The target is prefoldin subunit 6 from Planoprotostelium fungivorum, part of a chaperone complex that handles newly made proteins. The binder is a nanobody (VHH), and both chains are numbered sequentially as shown, without antibody numbering.

Target sequence: MQAIQALQVRLEAELKEFRSLQKQIGNYQNSRAQYLTQVNENDMVKKELELVEADGEIFKLIGPALIKQEKTEALSNVNKRLEFIKGELKKVDTTIGDLEKKSEDKKNKVMELQQQMQQLASKQQQ

Starting nanobody: QVQLQESGGGLVQAGGSLRLSCAASGSDISFKFMGWYRQAPGKQREFVAISAGLNPRNAGSVKGRFTISRDNAKNTVYLQMNSLEPEDTAVYYCNVDQLLSEYWGQGTQVTVSA

Structure prediction before any mutation:
């Protein structure tokens, strides 16, 4: 009786941790999706800037003022932002991978505890 | 048009802490690049911190002492400043940069005394 009860307590704790890991993974996946949206939006701006001809003018709205931008500088700024976002994506992907590994380990632990409880229940029926 | 209003600046002793707020109006700041900058007397404006998306990972923490955060429900961005030093004395500005447009707040003064 105490052995089965001890396993039940341990099983509940492992299940709680598994659910916590799944919630964390979901949060990071949502952040990842938002960063991907930003990559797509900034890449569209980059493609539009690349199409501006040599005599074309680019303006940036800063507060109430339109400020002329040099094409090479505007492209440099978009590329720096893309590099930053892609760096953040790498960090998120690494974290998701680590959490998924922990989640799989907890899933396996839960299965082990369930098997041990079944074995103990069978012995007590004897 | 986005309007930004900073608050929370003031005078603080070295080693102290302050939390700056930047309330935004006129647009939802969710998924926008929000940043903090500062300008000390006689110096150019410098980058402090940036937050992008719903769950920002701060790339611009100053010496690990500053933390940017946001509350999208309040349309507000925060800068938690800990272990303040006299060198942190500056006007702190909130910014949103949308690549072809950007908006700035009026700034809030932070003064750190020895």
């Amino acid at each position: 009786m105490q052995a089965i009860q001890a396993l039940q307590v341990r099983l509940e704790a492992e299940l709680k941790e598994f659910r916590s890991l799944q919630k964390q993974i979901g949060n990071y996946q949502n952040s990842r999706a938002q960063y991907l949206t930003q990559v797509n939006e900034n890449d569209m701006v980059k493609k539009e800037l690349e199409l501006v001809e040599a005599d074309g003018e680019i303006f940036k709205l800063i507060g109430p003022a339109l400020i002329k931008q040099e094409k090479t500088e505007a492209l440099s700024n978009v590329n720096k932002r893309l590099e930053f976002i892609k760096g953040e994506l790498k960090k998120v992907d690494t974290t998701i991978g680590d959490l998924e590994k922990k989640s799989e380990d907890k899933k396996n632990k839960v299965m082990e505890l369930q098997q041990q409880m079944q074995q103990l229940a069978s012995k007590q029926q004897q | 048009q986005v309007q930004l209003q900073e608050s929370g600046g003031g005078l603080v002793q070295a080693g102290g802490s302050l939390r700056l707020s930047c309330a935004a109006s006129g647009s939802d700041i969710s998924f926008k690049f929000m940043g903090w900058y500062r300008q000390a007397p006689g110096k150019q404006r410098e980058f402090v911190a940036i937050s992008a998306g719903l769950n920002p990972r701060n790339a611009g923490s100053v010496k690990g002492r500053f933390t940017i955060s946001r509350d999208n429900a309040k349309n507000t961005v925060y800068l938690q400043m800990n272990s303040l030093e006299p060198e942190d004395t500056a006007v702190y500005y909130c910014n949103v940069d949308q690549l072809l447009s950007e908006y700035w707040g009026q700034g809030t003064q932070v003064t750190v005394s020895a």

The site spans two helical stretches of the target, around Q34 to N42 and R81 to I85, and a strand and loop from K60 to G63. At the start, the binder's F31 and F33 in CDR1 lie against the helices, while CDR3 reaches both the helices and the strand. All structures and binding effects here are computed and would need testing in the laboratory.

Each round changes the binder's parent sequence, the best design so far, and is compared with it.

## Round 1: Position 100

What does L100F do in CDR3?

Prediction: It is expected to reduce affinity. L100 forms a backbone-to-backbone hydrogen bond with the target's L61, whereas the variant has no reliable pose. A rigid aromatic ring may fit poorly beside the strand, though the contacts cannot confirm this. The parent sequence stays.

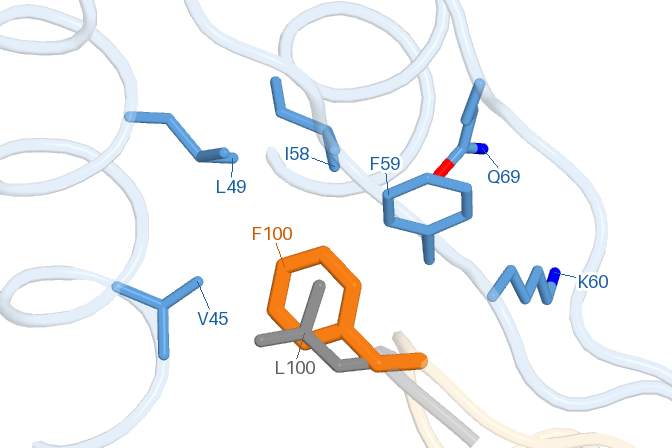
L100F near the target's V45, L49 and K60, with the old side chain gray, the new one orange and target residues blue, as in all close-ups. Dashes in these pictures mark polar contacts in a single prediction; some don't hold up in repeat predictions, and the text doesn't count them.

## Round 2: Positions 52, 55 and 101

How does A52L + N55T + S101A fare?

Prediction: It is far superior by the score. In CDR2, A52 and N55 only graze the target's Y35. Now L52 packs against the target's Y35, F84 and I85, while T55 hydrogen-bonds to its E88 and K91 and rests against K91. In CDR3, A101 keeps serine's contact with the target's L61, and L99 loses the target's V78.

Covering a hydrophobic patch and pairing with its polar rim plausibly explains the gain, but no single change can be credited. All three enter the parent sequence.

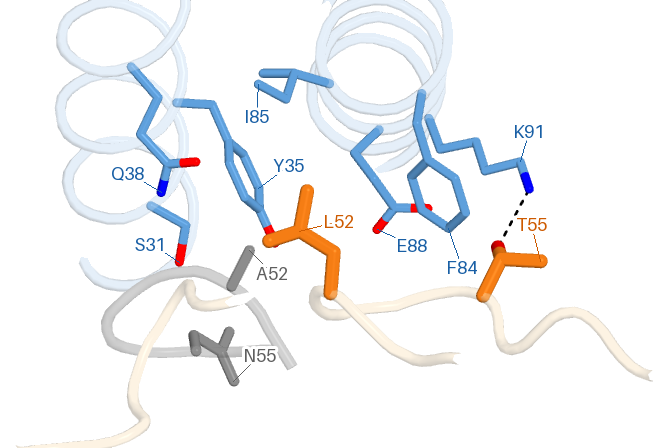
A52L and N55T with the target's Y35, F84, I85, E88 and K91.

## Round 3: Positions 101 to 103

What follows from A101F + E102L + Y103K?

Prediction: The combination is predicted to be strongly deleterious, and its pose is uncertain. In the parent sequence, these CDR3 residues run along the target's L61 to G63, and E102 forms a salt bridge with its K60. Leucine cannot supply that charge, which is one possible cause among the three changes.

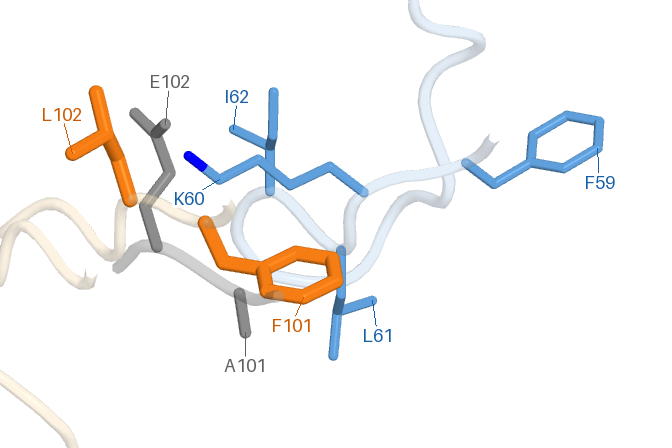
E102L and A101F laid onto the parent's pose, beside the target's K60, L61 and I62.

## Round 4: Positions 33, 54 and 99

What is the effect of F33W + L54K + L99M?

Prediction: A large drop in affinity is expected, with no dependable pose. The binder's F33 normally lies on the target's R81, F84 and I85, L54 on its Y28 and V92, and L99 on its N42, V45 and R81. Tryptophan may crowd the first patch, but disturbing all three leaves the cause open.

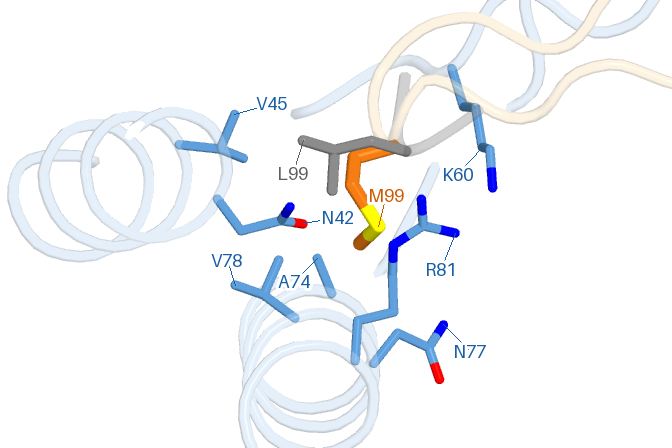
L99M among the target's N42, V45, V78 and R81.

## Round 5: Position 99

How does L99A compare?

Prediction: It is inferior by the score. A99 still touches the target's R81 and gains a backbone hydrogen bond to its K60, but no longer reaches N42 or V45. The binder's L100 picks up V45, while L54 loses the target's Y28. The new contacts apparently do not make up for leucine's packing, and L99 stays.

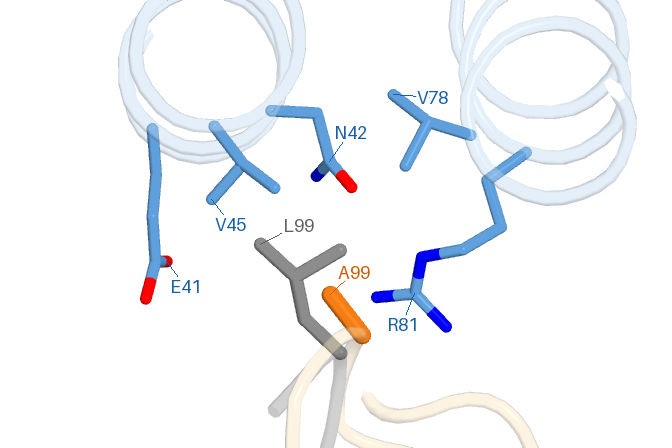
L99A facing the target's N42, V45 and R81.

## Round 6: Positions 53, 55 and 57

What happens with G53V + T55R + R57W in CDR2?

Prediction: These changes are expected to reduce affinity sharply, and the binder cannot be placed with confidence. In the parent sequence, G53 brushes the target's Y35 and E88, T55 bonds to its E88 and K91, and R57 leans on its F84. Every replacement is larger, so crowding is plausible, as is repulsion between the new arginine and the target's K91.

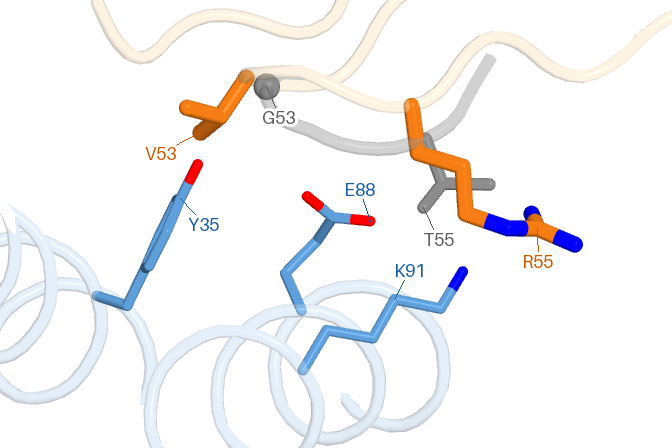
T55R and G53V laid onto the parent's pose, near the target's Y35, E88 and K91.

## Round 7: Positions 97 to 99

Where does D97Y + Q98Y + L99W lead?

Prediction: The variant is far inferior by the score and lacks a trustworthy pose. The binder's D97 forms salt bridges with the target's K60 and R81, Q98 grazes R81, and L99 packs against it. Three aromatic residues remove the negative charge and add bulk, either of which could upset CDR3.

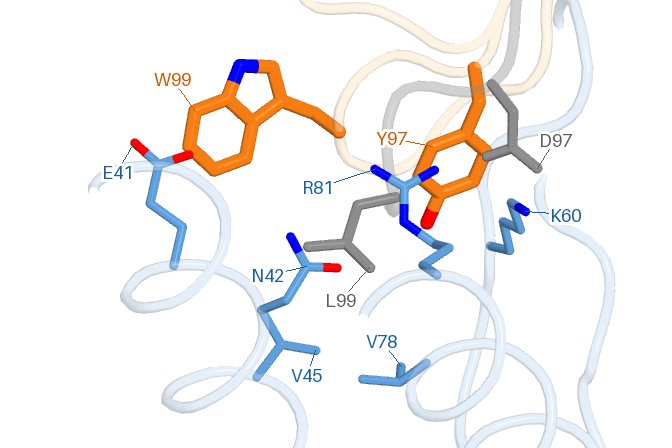
L99W and D97Y laid onto the parent's pose, near the target's V45, K60 and R81.

## Round 8: Position 52

What does L52M do?

Prediction: It is predicted to be neutral. Methionine covers the same target residues as leucine, namely Y35, F84 and I85. The patch seems to accept either medium-sized hydrophobic chain, and the parent sequence keeps L52.

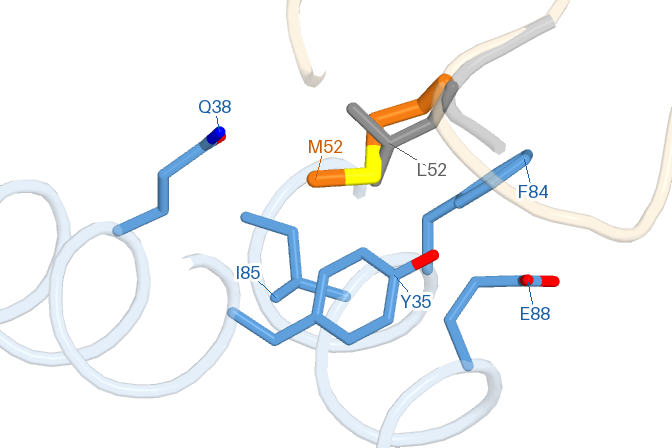
L52M against the target's Y35, F84 and I85.

## Round 9: Positions 31, 52 and 54

How does F31E + L52M + L54M perform?

Prediction: It is expected to reduce affinity greatly, and no clear pose emerges. Since L52M alone is neutral, suspicion falls on the other changes or the combination. The binder's F31 packs against the target's S31, Q34 and Y35, an uncharged surface that may suit glutamate poorly. L54M also alters the binder's contact with the target's Y28 and V92 region, so it cannot be excluded.

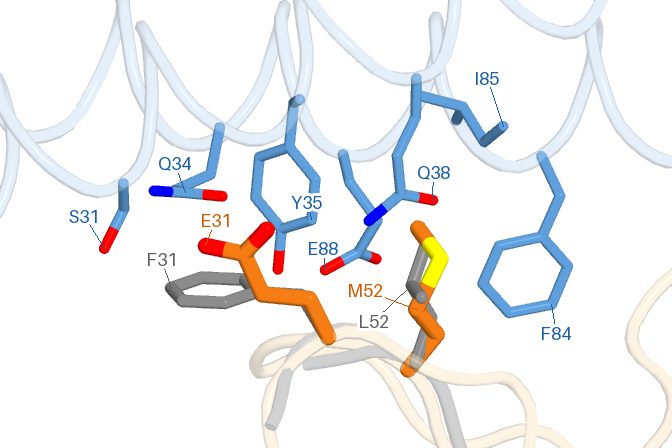
L52M and F31E laid onto the parent's pose, with the target's S31, Q34, Y35 and F84.

## Round 10: Position 56

What comes of P56T in CDR2?

Prediction: It is predicted to be beneficial. P56 has no lasting contact, and T56 only skims the target's F84. The neighboring T55 shifts its packing from the target's K91 to F84, and L54 loses the target's Y28. Removing proline's backbone constraint may let the loop settle better, since the new side chain itself explains little. P56T joins the parent sequence.

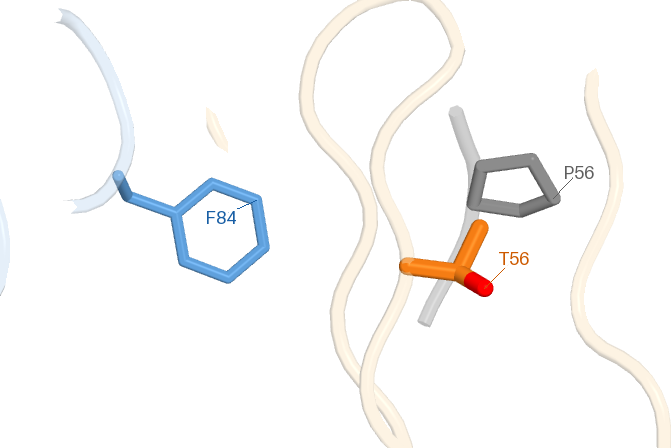
P56T beside the target's F84.

## Round 11: Positions 55, 98 and 102

What is the result of T55I + Q98Y + E102L?

Prediction: The set is predicted to be highly deleterious, leaving the pose unresolved. It removes both the T55 hydroxyl that bonds to the target's E88 and K91 and the E102 charge that pairs with its K60. It also puts a ring where Q98 brushes the target's R81. Losing polar partners in two loops is a likely, though unseparated, cause.

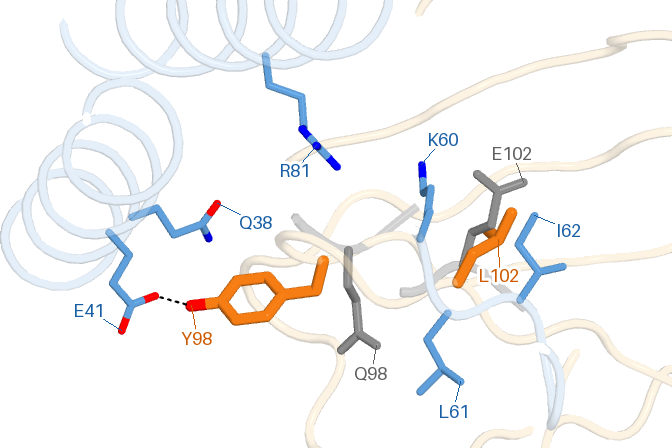
E102L and Q98Y near the target's K60, I62 and R81.

## Round 12: Position 100

How does L100R fare?

Prediction: Affinity is expected to stay about the same. Arginine gives up leucine's packing on the target's V45, gains a salt bridge with its E48 and keeps the backbone bond to its L61. The exchange seems roughly even. Given round 1, shape or flexibility may matter more here than length. L100 is retained.

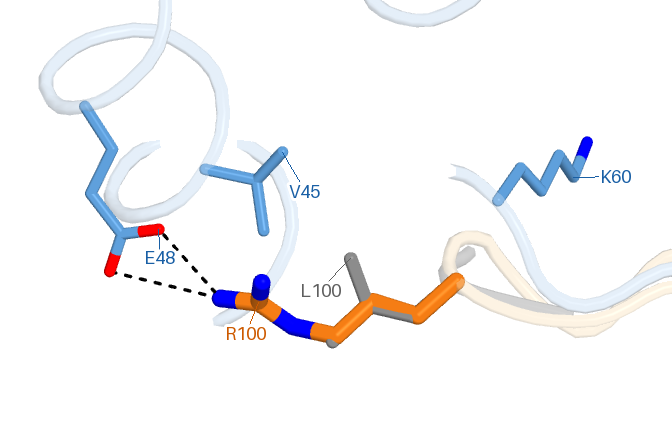
L100R with the target's V45, E48 and K60.

## Round 13: Positions 33, 101 and 102

What does F33W + A101F + E102D bring?

Prediction: By the score it is much inferior, and its placement is unreliable. Larger rings replace F33, which lies on the target's R81, F84 and I85, and A101, which touches its L61. Aspartate keeps the charge of E102 but has less reach toward the target's K60. F33W and A101F also appear in earlier losing sets, but neither is tested alone.

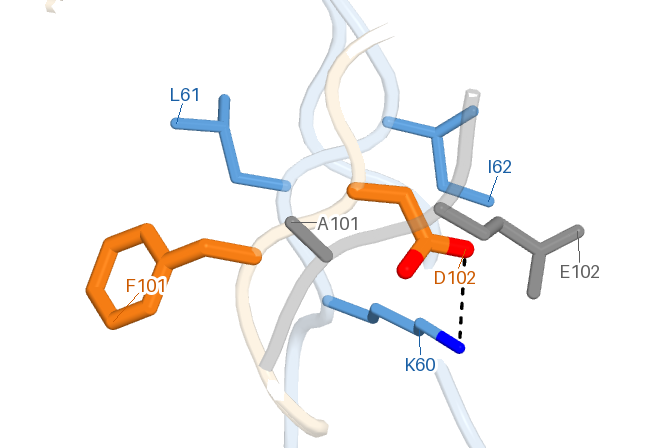
E102D and A101F along the target's K60, L61 and I62.

## Round 14: Position 55

What does T55I do by itself?

Prediction: It is expected to reduce affinity substantially. T55 hydrogen-bonds to the target's E88 and K91. I55 loses those bonds, instead packing on the target's Y35, F84 and E88, with a backbone bond to Y35.

The interface also shifts: the binder's F31 loses the target's S31 and Y35, and L52 loses its F84. New contacts from L54 to the target's S31 and from L99 to its K60 do not appear to compensate. Threonine's hydroxyl probably helps hold CDR2 in position, and T55 stays.

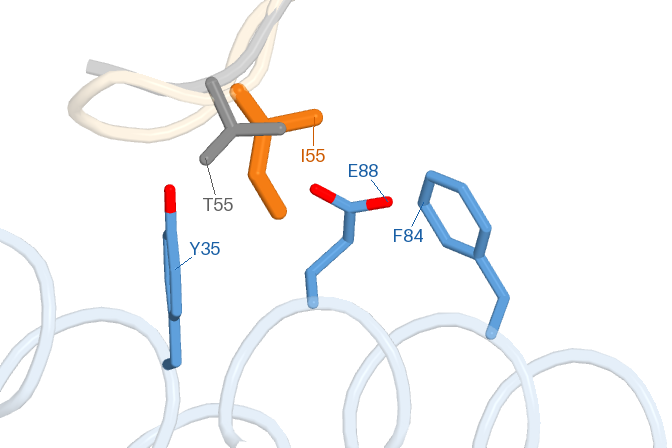
T55I with the parent laid onto the new pose, near the target's Y35, F84 and E88.

## Round 15: Positions 31, 52 and 55

How does F31N + L52I + T55I compare?

Prediction: It is predicted to be severely deleterious. N31 keeps the backbone bond to the target's Q38 but loses phenylalanine's packing. I52 leaves the target's Y35, F84 and I85 for Q38, and I55 sits as in round 14. The binder's I50 also loses the target's F84, and L54 its bond to the target's E88. Because T55I alone is so costly, the other two changes cannot be judged.

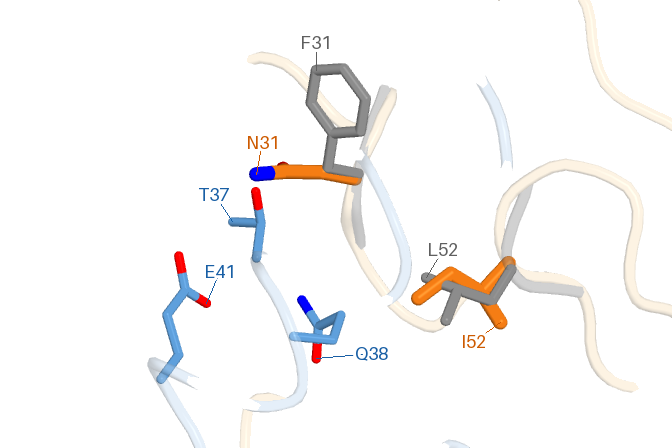
F31N and L52I with the parent laid onto the new pose, beside the target's T37, Q38 and E41.

## Round 16: Position 55

What happens with T55V?

Prediction: A steep fall in affinity is expected, with no convincing pose. Valine has nearly threonine's shape, but a methyl replaces the hydroxyl that bonds to the target's E88 and K91. Together with T55I, this suggests that the position depends on the hydroxyl, and that extra bulk is not the main problem.

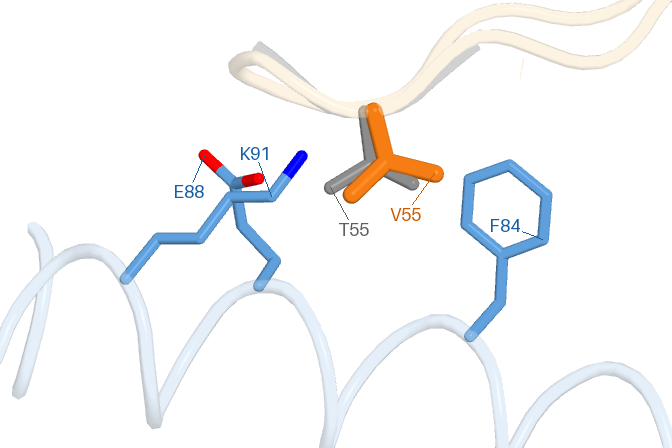
T55V laid onto the parent's pose, facing the target's F84, E88 and K91.

## Round 17: Positions 34, 54 and 57

What is the effect of M34V + L54S + R57K?

Prediction: The combination is expected to enhance affinity. L54 offers only a backbone hydrogen bond to the target's E88. S54 keeps it, adds a side-chain bond to E88 and makes a backbone bond to the target's K91. K57 rests on the target's F84 as arginine does, and the binder's position 34 has no steady contact either way. The added bonds may help, but the contributions are not separated. All three changes are carried forward.

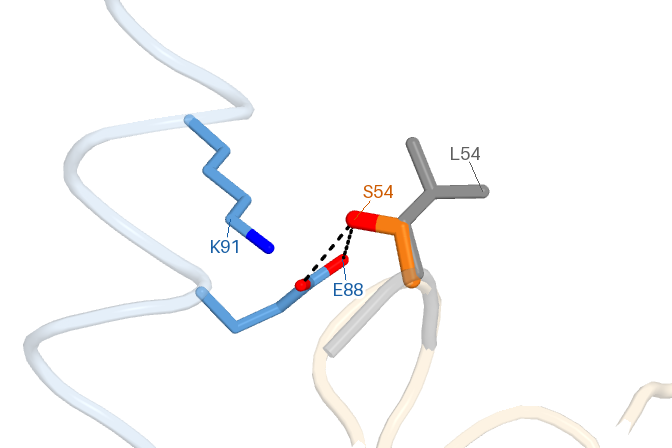
L54S with the target's E88 and K91.

## Round 18: Position 54

How does S54A fare?

Prediction: The change is predicted to be neutral. Alanine keeps the backbone bond to the target's E88 but loses serine's side-chain bond and the bond to the target's K91. Those extra bonds therefore seem dispensable. The gain in round 17 may instead come from a smaller residue here or from the other two changes. S54 remains.

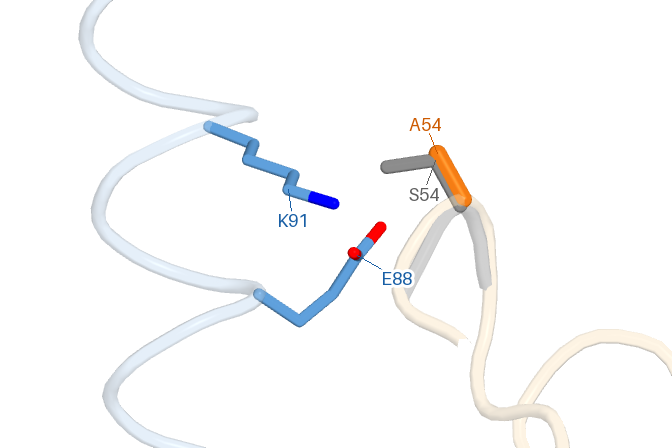
S54A with the target's E88 and K91.

## What this target wants

The best design comes from round 17 and carries M34V + A52L + L54S + N55T + P56T + R57K + S101A. It is far superior to the start by the score, and its interface is predicted with confidence.

Final nanobody: QVQLQESGGGLVQAGGSLRLSCAASGSDISFKFVGWYRQAPGKQREFVAISLGSTTKNAGSVKGRFTISRDNAKNTVYLQMNSLEPEDTAVYYCNVDQLLAEYWGQGTQVTVSA

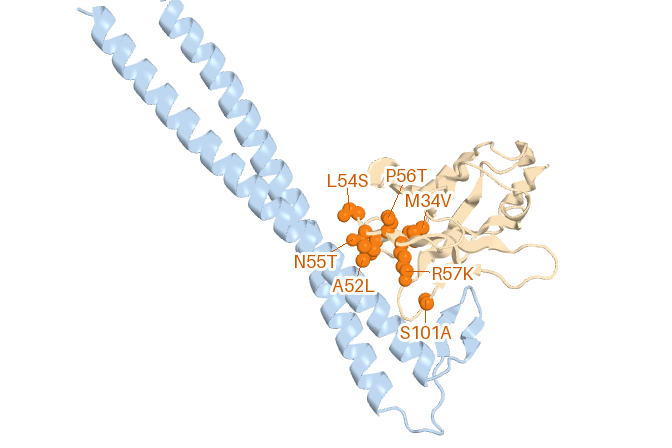
The final complex, with the target pale blue, the binder pale orange and side chains that differ from the start as orange spheres.

The predictions favor hydrophobic cover for the target's Y35, F84 and I85, with leucine or methionine at binder position 52, supported by F31, F33 and I50. Beside that patch, they favor threonine at 55, whose hydroxyl meets the target's E88 and K91. Serine or alanine serves at 54, and threonine is preferred to proline at 56.

In CDR3, the favored design keeps acidic D97 and E102 against the target's K60, with D97 also meeting its R81, although neither is changed alone. Leucine is preferred to alanine at 99. Positions 100 and 102 pair with the target's strand through their backbones, and 100 accepts leucine or arginine.

The clearest things to avoid are isoleucine or valine at 55, alanine at 99 and phenylalanine at 100. Combinations that add bulky aromatic residues or remove the CDR3 acids are also predicted to do badly, though the cost of each individual change is unknown.